Biochemist: The target is a DUF2642 domain-containing protein from Paenibacillus albiflavus: MLKRHVTLQQAAVDGKKLHIICKDRRTVIGVAERYEDGYVKIRHNDRVTYILFTDIDKIYNIKQKPY

The starting antibody Fv, numbered sequentially along each chain, is: VH: QVQLPESGPRLVKPSETLSLTCSVSGESISSGDYEWTWIRQHPGKGLEWIGNIYYNGNTEYSPSLKTRLTISIDTSKNQFYLRLNSATAADTAVYYCARDNLDDDGSDVPNYGMDVWGQGTTVTVSS VL: DIVMTQSPLSLPVTPGEPASISCRSSQSHPYPNVYLPPDWYLQKPGQSPQLLIYLIEYRYSGVPDRFSGSGSGTYFTLKISRVEAEDVGVYYCMQGLENPYTFGQGTKVEIK

The two are predicted to dock like this:
């Protein structure tokens, strides 16, 4: 639990691309932009999703397309 | 079906340049969803990543080979290439090209991984 | 460089029995869940490698459901629920996130 907060904070600082699987099996892919108040902000193209960290089951760091 | 045949000289003399071509058929090499990759396998050994190229010419190289390595792409011929300068016996291997899938658009489950491989070509570096 | 360490390196099996192959990444992470999710490849005798599993647990299209992947942190497992003769070959885990991208040493699965 505490380690997951640190993981999400660092991913947002580093702009990591994440594949997040929620406890309800919903999946979200995108770049972590911010982690505040227990929510991670994930951007994929023009879409933004906010995920409550307690809804998260699994987090993967995945490769971004090169420029 | 997508195919990635490798071609080039099978015998290379030491100090010469190892040059290979991967010809992509059944799909355009210009897609933004893929990277085009070179992998090699030394005799009796495992797989070693060499490098990759994106259709816009952006490359990544293995640090152990970077000083001798050039990967290039010709989208008009639907081909990408490997050049390894100053070949030595340590470069003797089977060389594969592969398509690395990075497609994550509009999907709950992304498509990732090297999902199409060439048949491999053996290159021997010997005097 | 991230080292992917496979165990066992040789795995003789009887047809119909389960098989399990492990892969450990050398990168230590203080976090749960994996930053460096592996892909799994099979190289059958005389053939090019083929993708089996990507991002730890997703089966590539056409891969039989007797293959499954799992893991977190630095420890990952490929399982075959019932080995068939066509499953023989060398299995590799691979990380494709941090340059240089690296494969495990391979696990040779063979029928005894």
């Amino acid at each position: 639990m505490l380690k997951r907060h640190v993981t999400l904070q660092q991913a947002a600082v580093d702009g990591k691309k994440l594949h997040i699987i929620c406890k309800d099996r919903r999946t979200v892919i995108g770049v972590a932009e911010r982690y505040e108040d227990g929510y991670v902000k994930i951007r994929h193209n023009d879409r933004v999703t906010y995920i409550l960290f307690t809804d998260i089951d699994k987090i993967y760091n995945i490769k971004q397309k090169p420029y | 079906q997508v195919q990635l045949p490798e071609s080039g000289p099978r015998l290379v003399k030491p100090s010469e340049t190892l040059s290979l071509t991967c010809s992509v058929s059944g799909e355009s090499i210009s897609s933004g969803d893929y990277e085009w990759t070179w992998i090699r396998q030394h005799p009796g050994k495992g797989l070693e990543w060499i490098g990759n190229i994106y259709y816009n010419g952006n490359t990544e190289y293995s640090p152990s080979l970077k000083t001798r390595l050039t990967i290039s792409i010709d989208t008009s011929k639907n081909q990408f290439y490997l050049r390894l300068n100053s070949a030595t016996a340590a470069d003797t291997a089977v060389y594969y090209c592969a398509r690395d899938n990075l497609d994550d658009d509009g999907s709950d489950v992304p498509n990732y991984g090297m999902d199409v491989w060439g048949q491999g070509t053996t290159v021997t570096v010997s005097s | 460089d991230i080292v992917m360490t496979q165990s066992p390196l040789s795995l003789p099996v009887t047809p119909g029995e389960p098989a399990s192959i492990s892969c450990r990444s050398s990168q230590s992470h203080p976090y749960p869940n994996v930053y460096l999710p592996p892909d799994w490849y099979l190289q059958k005798p005389g053939q090019s490698p083929q993708l089996l599993i990507y991002l730890i647990e997703y089966r590539y299209s056409g891969v039989p459901d007797r293959f499954s992947g799992s893991g977190s942190g630095t420890y990952f497992t490929l399982k075959i629920s019932r080995v068939e003769a066509e499953d023989v070959g060398v299995y590799y885990c691979m990380q494709g996130l941090e340059n240089p991208y690296t494969f495990g040493q391979g696990t040779k699965v063979e029928i005894k």

Structural biologist: The complexes are computed models, so every binding outcome is a prediction rather than a measurement.

Biochemist: Does the first trial, VH N58F with VL N33Y and L55Q, reduce binding?

Structural biologist: Yes, predicted binding falls sharply. VL Leu55 originally rests against target Ile62, while VH Asn58 and VL Asn33 only graze target Pro66 and Ile59, respectively. Polar glutamine may suit that isoleucine poorly, but the variant has no reliable pose to check. The starting design stays.

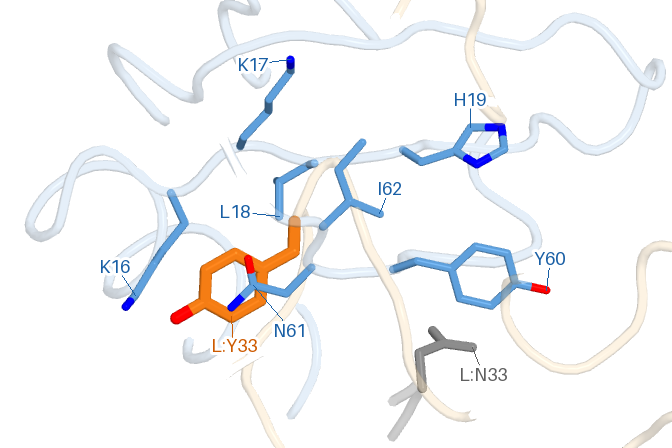
VL N33Y overlaid on the earlier pose near target His19, Tyr60 and Asn61, with the old side chain gray, the new one orange and target residues blue. Dashes in these pictures mark polar contacts in a single prediction; the discussion ignores those that don't recur across predictions.

Biochemist: What do VL P37L and L55V do to the interaction?

Structural biologist: They loosen it greatly in the model, leaving the pose uncertain. VL Pro37 lies at the edge of target Tyr60 and Asn61. Replacing it may relax CDR-L1, while the shorter valine at VL 55 may not reach target Ile62.

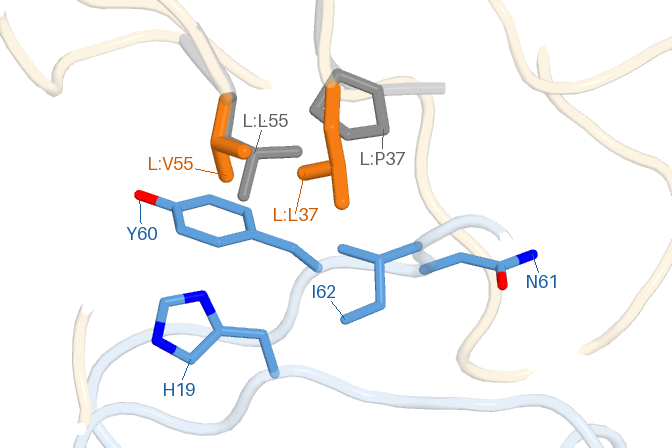
VL P37L and L55V overlaid on the earlier pose beside target Tyr60, Asn61 and Ile62.

Biochemist: Is the binder improved by VH D33G and E35Y with VL Y35L?

Structural biologist: It appears not; predicted binding is far worse. VH Asp33 forms a salt bridge with target Lys65, and VH Glu35 with target Lys63, whereas VL Tyr35 just brushes target Asn61. No dependable pose emerges, but removing both negative charges is a plausible cause.

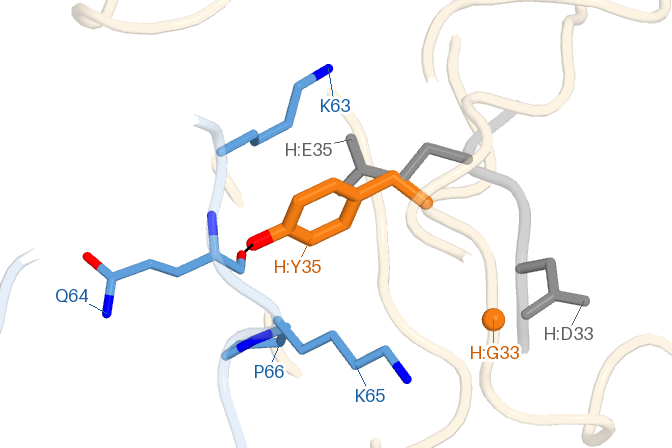
VH E35Y and D33G near target Lys63, Lys65 and Pro66.

Biochemist: Would VH D108E with VL Y35E make binding worse or better?

Structural biologist: Better, by prediction, and this becomes the current lead. Where tyrosine made only a glancing contact, VL Glu35 lies against target Tyr60 and forms backbone-to-backbone hydrogen bonds with target Ile59 and Asn61. Since these involve the main chain, glutamate may help by letting CDR-L1 settle along the target strand.

VH Glu108 keeps the backbone hydrogen bond to target Thr27 but loses the aspartate's packing there. Elsewhere, VH Asn58 gains a hydrogen bond to the backbone of target Tyr67. Neither mutation can take the credit alone.

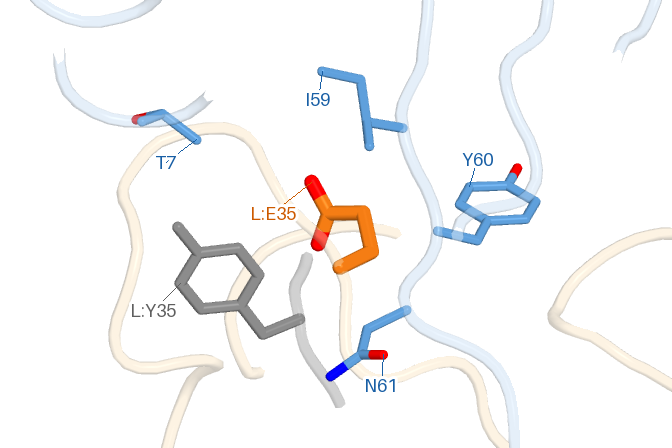
VL Y35E alongside target Ile59, Tyr60 and Asn61.

Biochemist: Does adding VH G32D, E35W and L102Y to that lead reduce binding?

Structural biologist: Yes, the predicted loss is large. In the lead, VH Glu35 pairs with target Lys63, VH Leu102 lies against target Lys63 and Lys65, and VH Gly32 skims the latter. The new contacts are uncertain, but tryptophan cannot keep the salt bridge, and the aromatic rings may crowd the lysines.

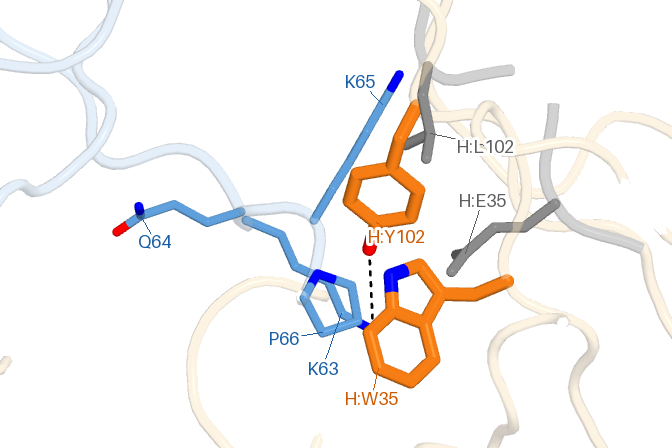
VH L102Y and E35W near target Lys63, Lys65 and Pro66.

Biochemist: Tell me what VL N33K and I56R do to the interaction.

Structural biologist: They are predicted to loosen it severely. VL Ile56 sits against target Tyr60, and VL Asn33 lightly meets target Lys3 and Ile59. Without a trustworthy pose, I can only infer that added positive charge suits this lysine-rich surface poorly, or that the isoleucine's packing is missed.

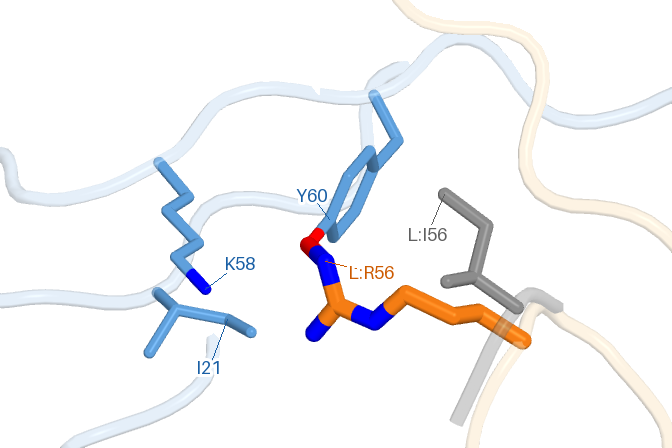
VL I56R near target Ile21, Lys58 and Tyr60.

Biochemist: Do VH Y54R and E60D with VL V34P improve the binder?

Structural biologist: Apparently not; modelled binding is much worse, with no clear pose. In the lead, VH Tyr54 contacts target Pro66, VH Glu60 forms a salt bridge with target Lys63, and VL Val34 nestles among target Thr7, Ile59 and Asn61. Aspartate keeps the charge but shortens the reach, and proline could distort the neighboring backbone pairing.

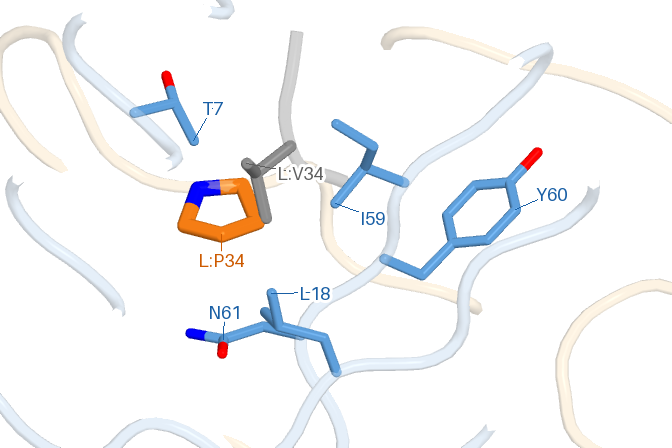
VL V34P beside target Thr7, Ile59 and Asn61.

Biochemist: Would VH Y112V with VL Y31N bind worse or better?

Structural biologist: Far worse, the prediction says. VH Tyr112 lies against target Ile62 and Lys63, hydrogen bonding to target Lys17 and the Lys63 backbone. VL Tyr31 covers target Thr7, Gln10, Ala11 and Lys16 and hydrogen bonds to target Asp14. The variant cannot be placed reliably, but smaller residues probably cannot match this combination of broad ring and outlying hydroxyl.

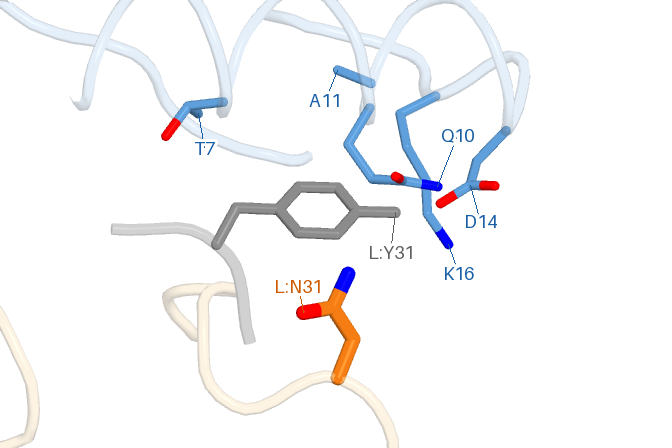
VL Y31N overlaid on the earlier pose near target Thr7, Gln10, Ala11 and Asp14.

Biochemist: Do VH Y54K and L102V reduce binding?

Structural biologist: Yes, a steep drop is predicted, and the pose is unresolved. Lysine replaces the ring resting on target Pro66 with a positive charge near the target's own lysines. Valine stays hydrophobic but may be too short to reproduce leucine's packing against target Lys63 and Lys65.

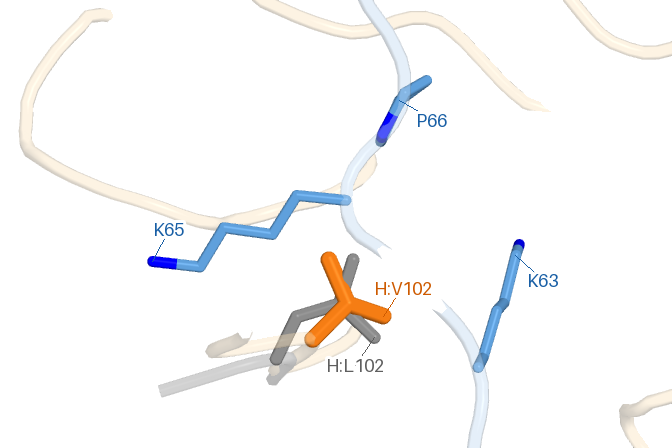
VH L102V overlaid on the earlier pose beside target Lys63, Lys65 and Pro66.

Biochemist: What happens to the interaction with VH P110L and VL G96T?

Structural biologist: It becomes much looser in the model. VH Pro110 fits against target His19 and Ile29, while VL Gly96 scarcely reaches target Lys63. Proline and glycine both have unusual backbone preferences, so the loops may change shape, though there is no reliable pose to confirm that.

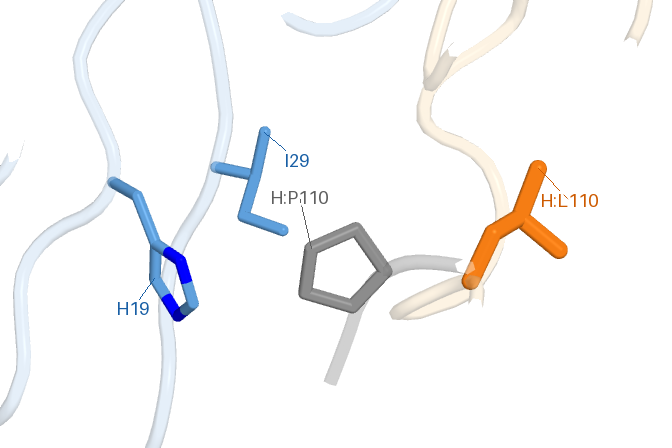
VH P110L next to target His19 and Ile29.

Biochemist: Is the binder improved by VH D104E and S107N?

Structural biologist: It appears not; computed binding worsens greatly. VH Asp104 forms salt bridges with target Lys17 and Lys65, hydrogen bonds to target His44 and contacts target Ile29. VH Ser107 merely grazes target Thr27 and Arg47. The new arrangement is uncertain, but such a close network may not accommodate glutamate's extra methylene, even with the charge preserved.

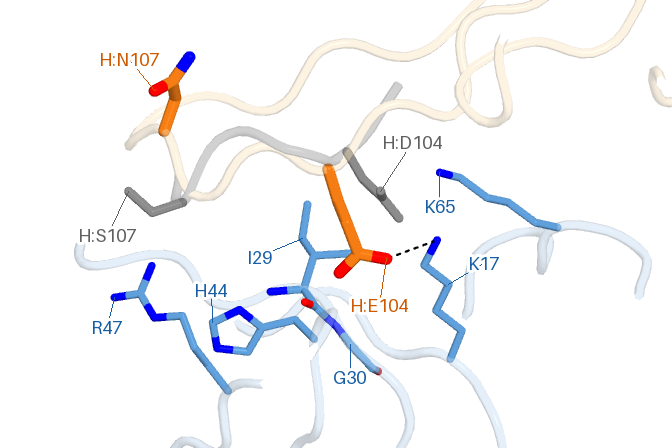
VH D104E and S107N among target Lys17, His44, Arg47 and Lys65.

Biochemist: Would VH N52Y with VL V34K make binding worse or better?

Structural biologist: Much worse, as modelled. VL Lys34 gives up valine's packing against target Thr7 and Ile59 and only brushes target Asn61. VH Tyr52 loses asparagine's faint contact with target Lys63. VH Asp100 gains a salt bridge to that lysine, but VH Glu60 loses its own. VH Asp104 also parts from target Lys65, and VH Pro110 from target His19, so the disruption extends beyond the mutated sites.

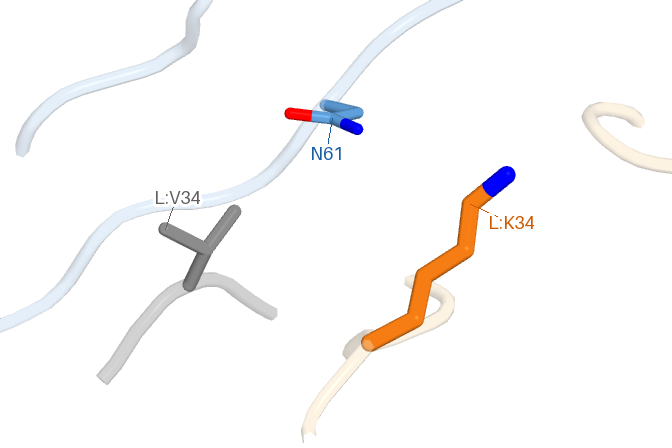
VL V34K near target Asn61, with the old binder overlaid on the new pose.

Biochemist: Does VH N58S with VL Y101R reduce binding?

Structural biologist: Yes, predicted binding falls a long way, and no pose is convincing. In the lead, VH Asn58 hydrogen bonds to the backbone of target Tyr67, and VL Tyr101 both cradles and hydrogen bonds to target Lys63. Arginine could repel that lysine, and serine may fall short of the backbone.

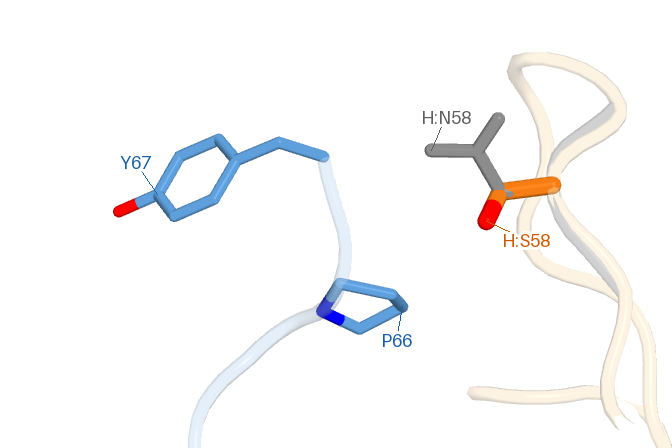
VH N58S overlaid on the earlier pose beside target Pro66 and Tyr67.

Biochemist: What do VH D33W and Y54I with VL E35Y do to the interaction?

Structural biologist: They are expected to loosen it drastically. The VH mutations remove an acid paired with target Lys65 and the ring against target Pro66. Restoring VL Tyr35 may also undo the backbone pairing with target Ile59 and Asn61. The pose is uncertain, and these effects cannot be separated.

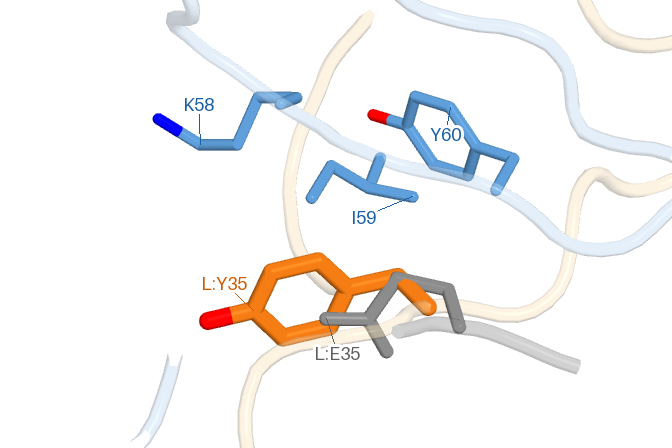
VL E35Y near target Lys58, Ile59 and Tyr60.

Biochemist: Is the binder improved by VH D103N, S107Y and N111Q?

Structural biologist: It appears so; predicted binding improves, and all three mutations join the current lead. Where serine hardly reached the target, VH Tyr107 lies against target His44 and Arg47 and hydrogen bonds to the arginine. An aromatic ring suits their flat side-chain groups, which may explain the gain. VH positions 103 and 111 make no stable target contact before or after, but could contribute through the loop's shape.

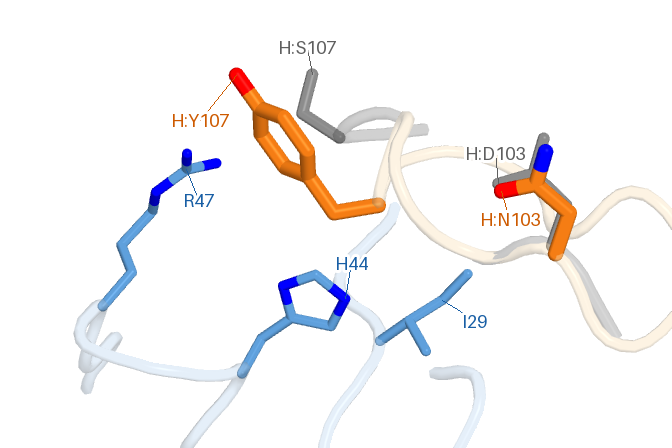
VH S107Y and D103N with target Ile29, His44 and Arg47.

Biochemist: Would VH G32S and L102R make this lead worse or better?

Structural biologist: Far worse in predicted binding, with no settled pose. VH Gly32 only skims target Lys65, but VH Leu102 rests against both target Lys63 and Lys65, where arginine would add a like charge. Tyrosine, valine and arginine all fare badly here, suggesting leucine's particular fit matters, although each comes with other mutations.

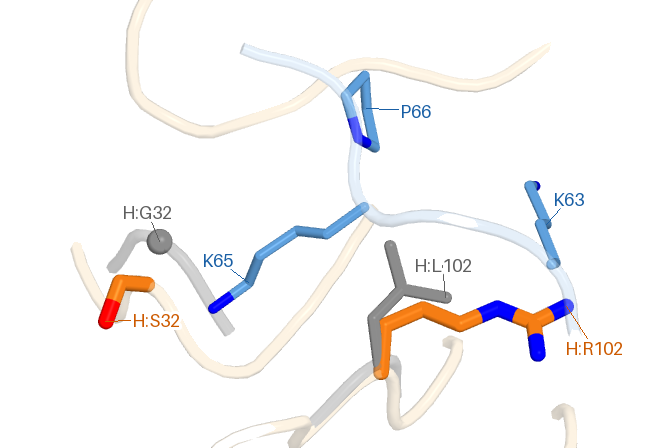
VH L102R and G32S near target Lys63, Lys65 and Pro66.

Biochemist: Does VH E60Y with VL Y31N reduce binding?

Structural biologist: Yes, heavily, according to the prediction. Tyrosine cannot replace the salt bridge from VH Glu60 to target Lys63. Asparagine again removes the VL ring that covers the target helix and reaches target Asp14. Either loss could matter, and the new pose is too doubtful to say more.

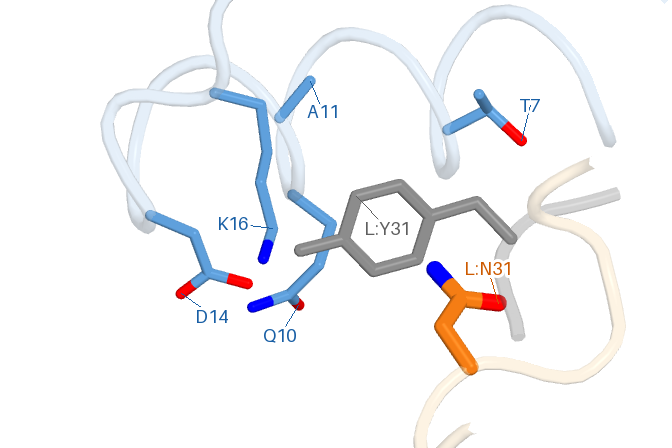
VL Y31N overlaid on the earlier pose beside target Thr7, Gln10, Asp14 and Lys16.

Biochemist: Tell me what VH E108D with VL E57S does to the interaction.

Structural biologist: It loosens the modelled interaction greatly, so the lead stays. VL Glu57 forms a salt bridge with target Lys58 and both touches and hydrogen bonds to target Tyr60; serine keeps none of this. VH Asp108 retains the backbone hydrogen bond to target Thr27 and regains packing there, making the VL mutation the likelier cause. Elsewhere, VH Asn56 and Asn58 lose hydrogen bonds to the target Pro66 backbone, and VL Tyr31 leaves target Ala11.

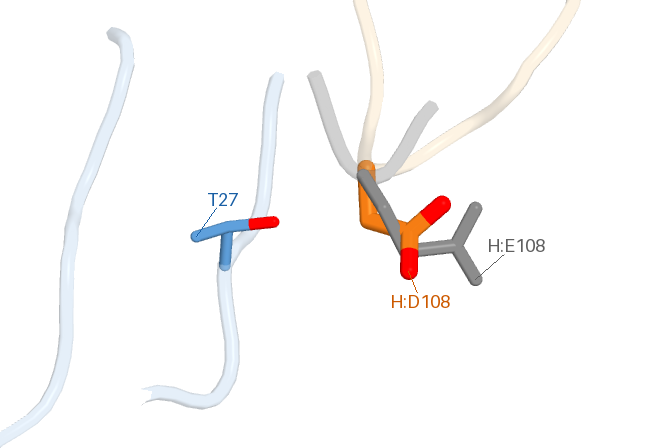
VH E108D beside target Thr27.

Biochemist: Which design is best overall?

Structural biologist: The one carrying VH D103N, S107Y, D108E and N111Q with VL Y35E. It is predicted to bind far better than the start, with a confidently modelled interface: VH: QVQLPESGPRLVKPSETLSLTCSVSGESISSGDYEWTWIRQHPGKGLEWIGNIYYNGNTEYSPSLKTRLTISIDTSKNQFYLRLNSATAADTAVYYCARDNLNDDGYEVPQYGMDVWGQGTTVTVSS VL: DIVMTQSPLSLPVTPGEPASISCRSSQSHPYPNVELPPDWYLQKPGQSPQLLIYLIEYRYSGVPDRFSGSGSGTYFTLKISRVEAEDVGVYYCMQGLENPYTFGQGTKVEIK

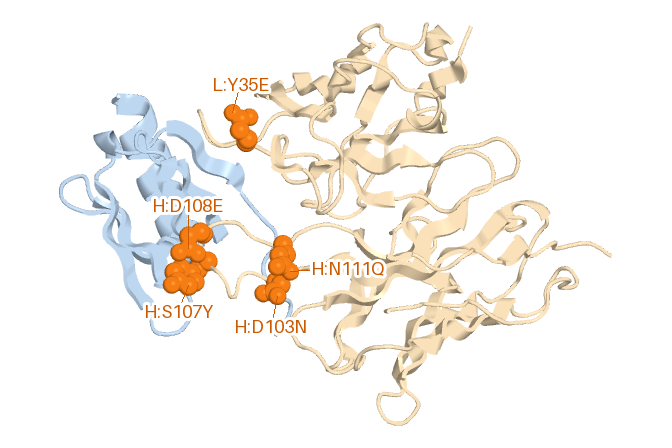
The whole final complex, with the target pale blue, the binder pale orange and side chains that differ from the start as orange spheres.

Biochemist: What does this target want from a binder?

Structural biologist: The predictions favor acids facing its lysines: VH Glu35 and Glu60 for target Lys63, VH Asp33 for target Lys65, VH Asp104 for target Lys17 and Lys65, and VL Glu57 for target Lys58. They also favor CDR-L1 pairing with the target backbone at Ile59 and Asn61, as it does with VL Glu35.

Tyrosines supply broad contacts: VL Tyr31 on the target helix, VH Tyr54 on target Pro66, VH Tyr107 on target His44 and Arg47, and VH Tyr112 and VL Tyr101 around target Lys63. Nonpolar side chains complete the fit at VH Leu102 and Pro110 and VL Val34, Leu55 and Ile56.

Because the mutations come in groups, each position's preference is an inference. Still, the predictions argue against adding positive charge, removing the paired acids or changing their length, and shrinking the contacting tyrosines. They favor keeping that core while building contacts at positions that only graze the target, though many changes at such positions also appear in poorer variants.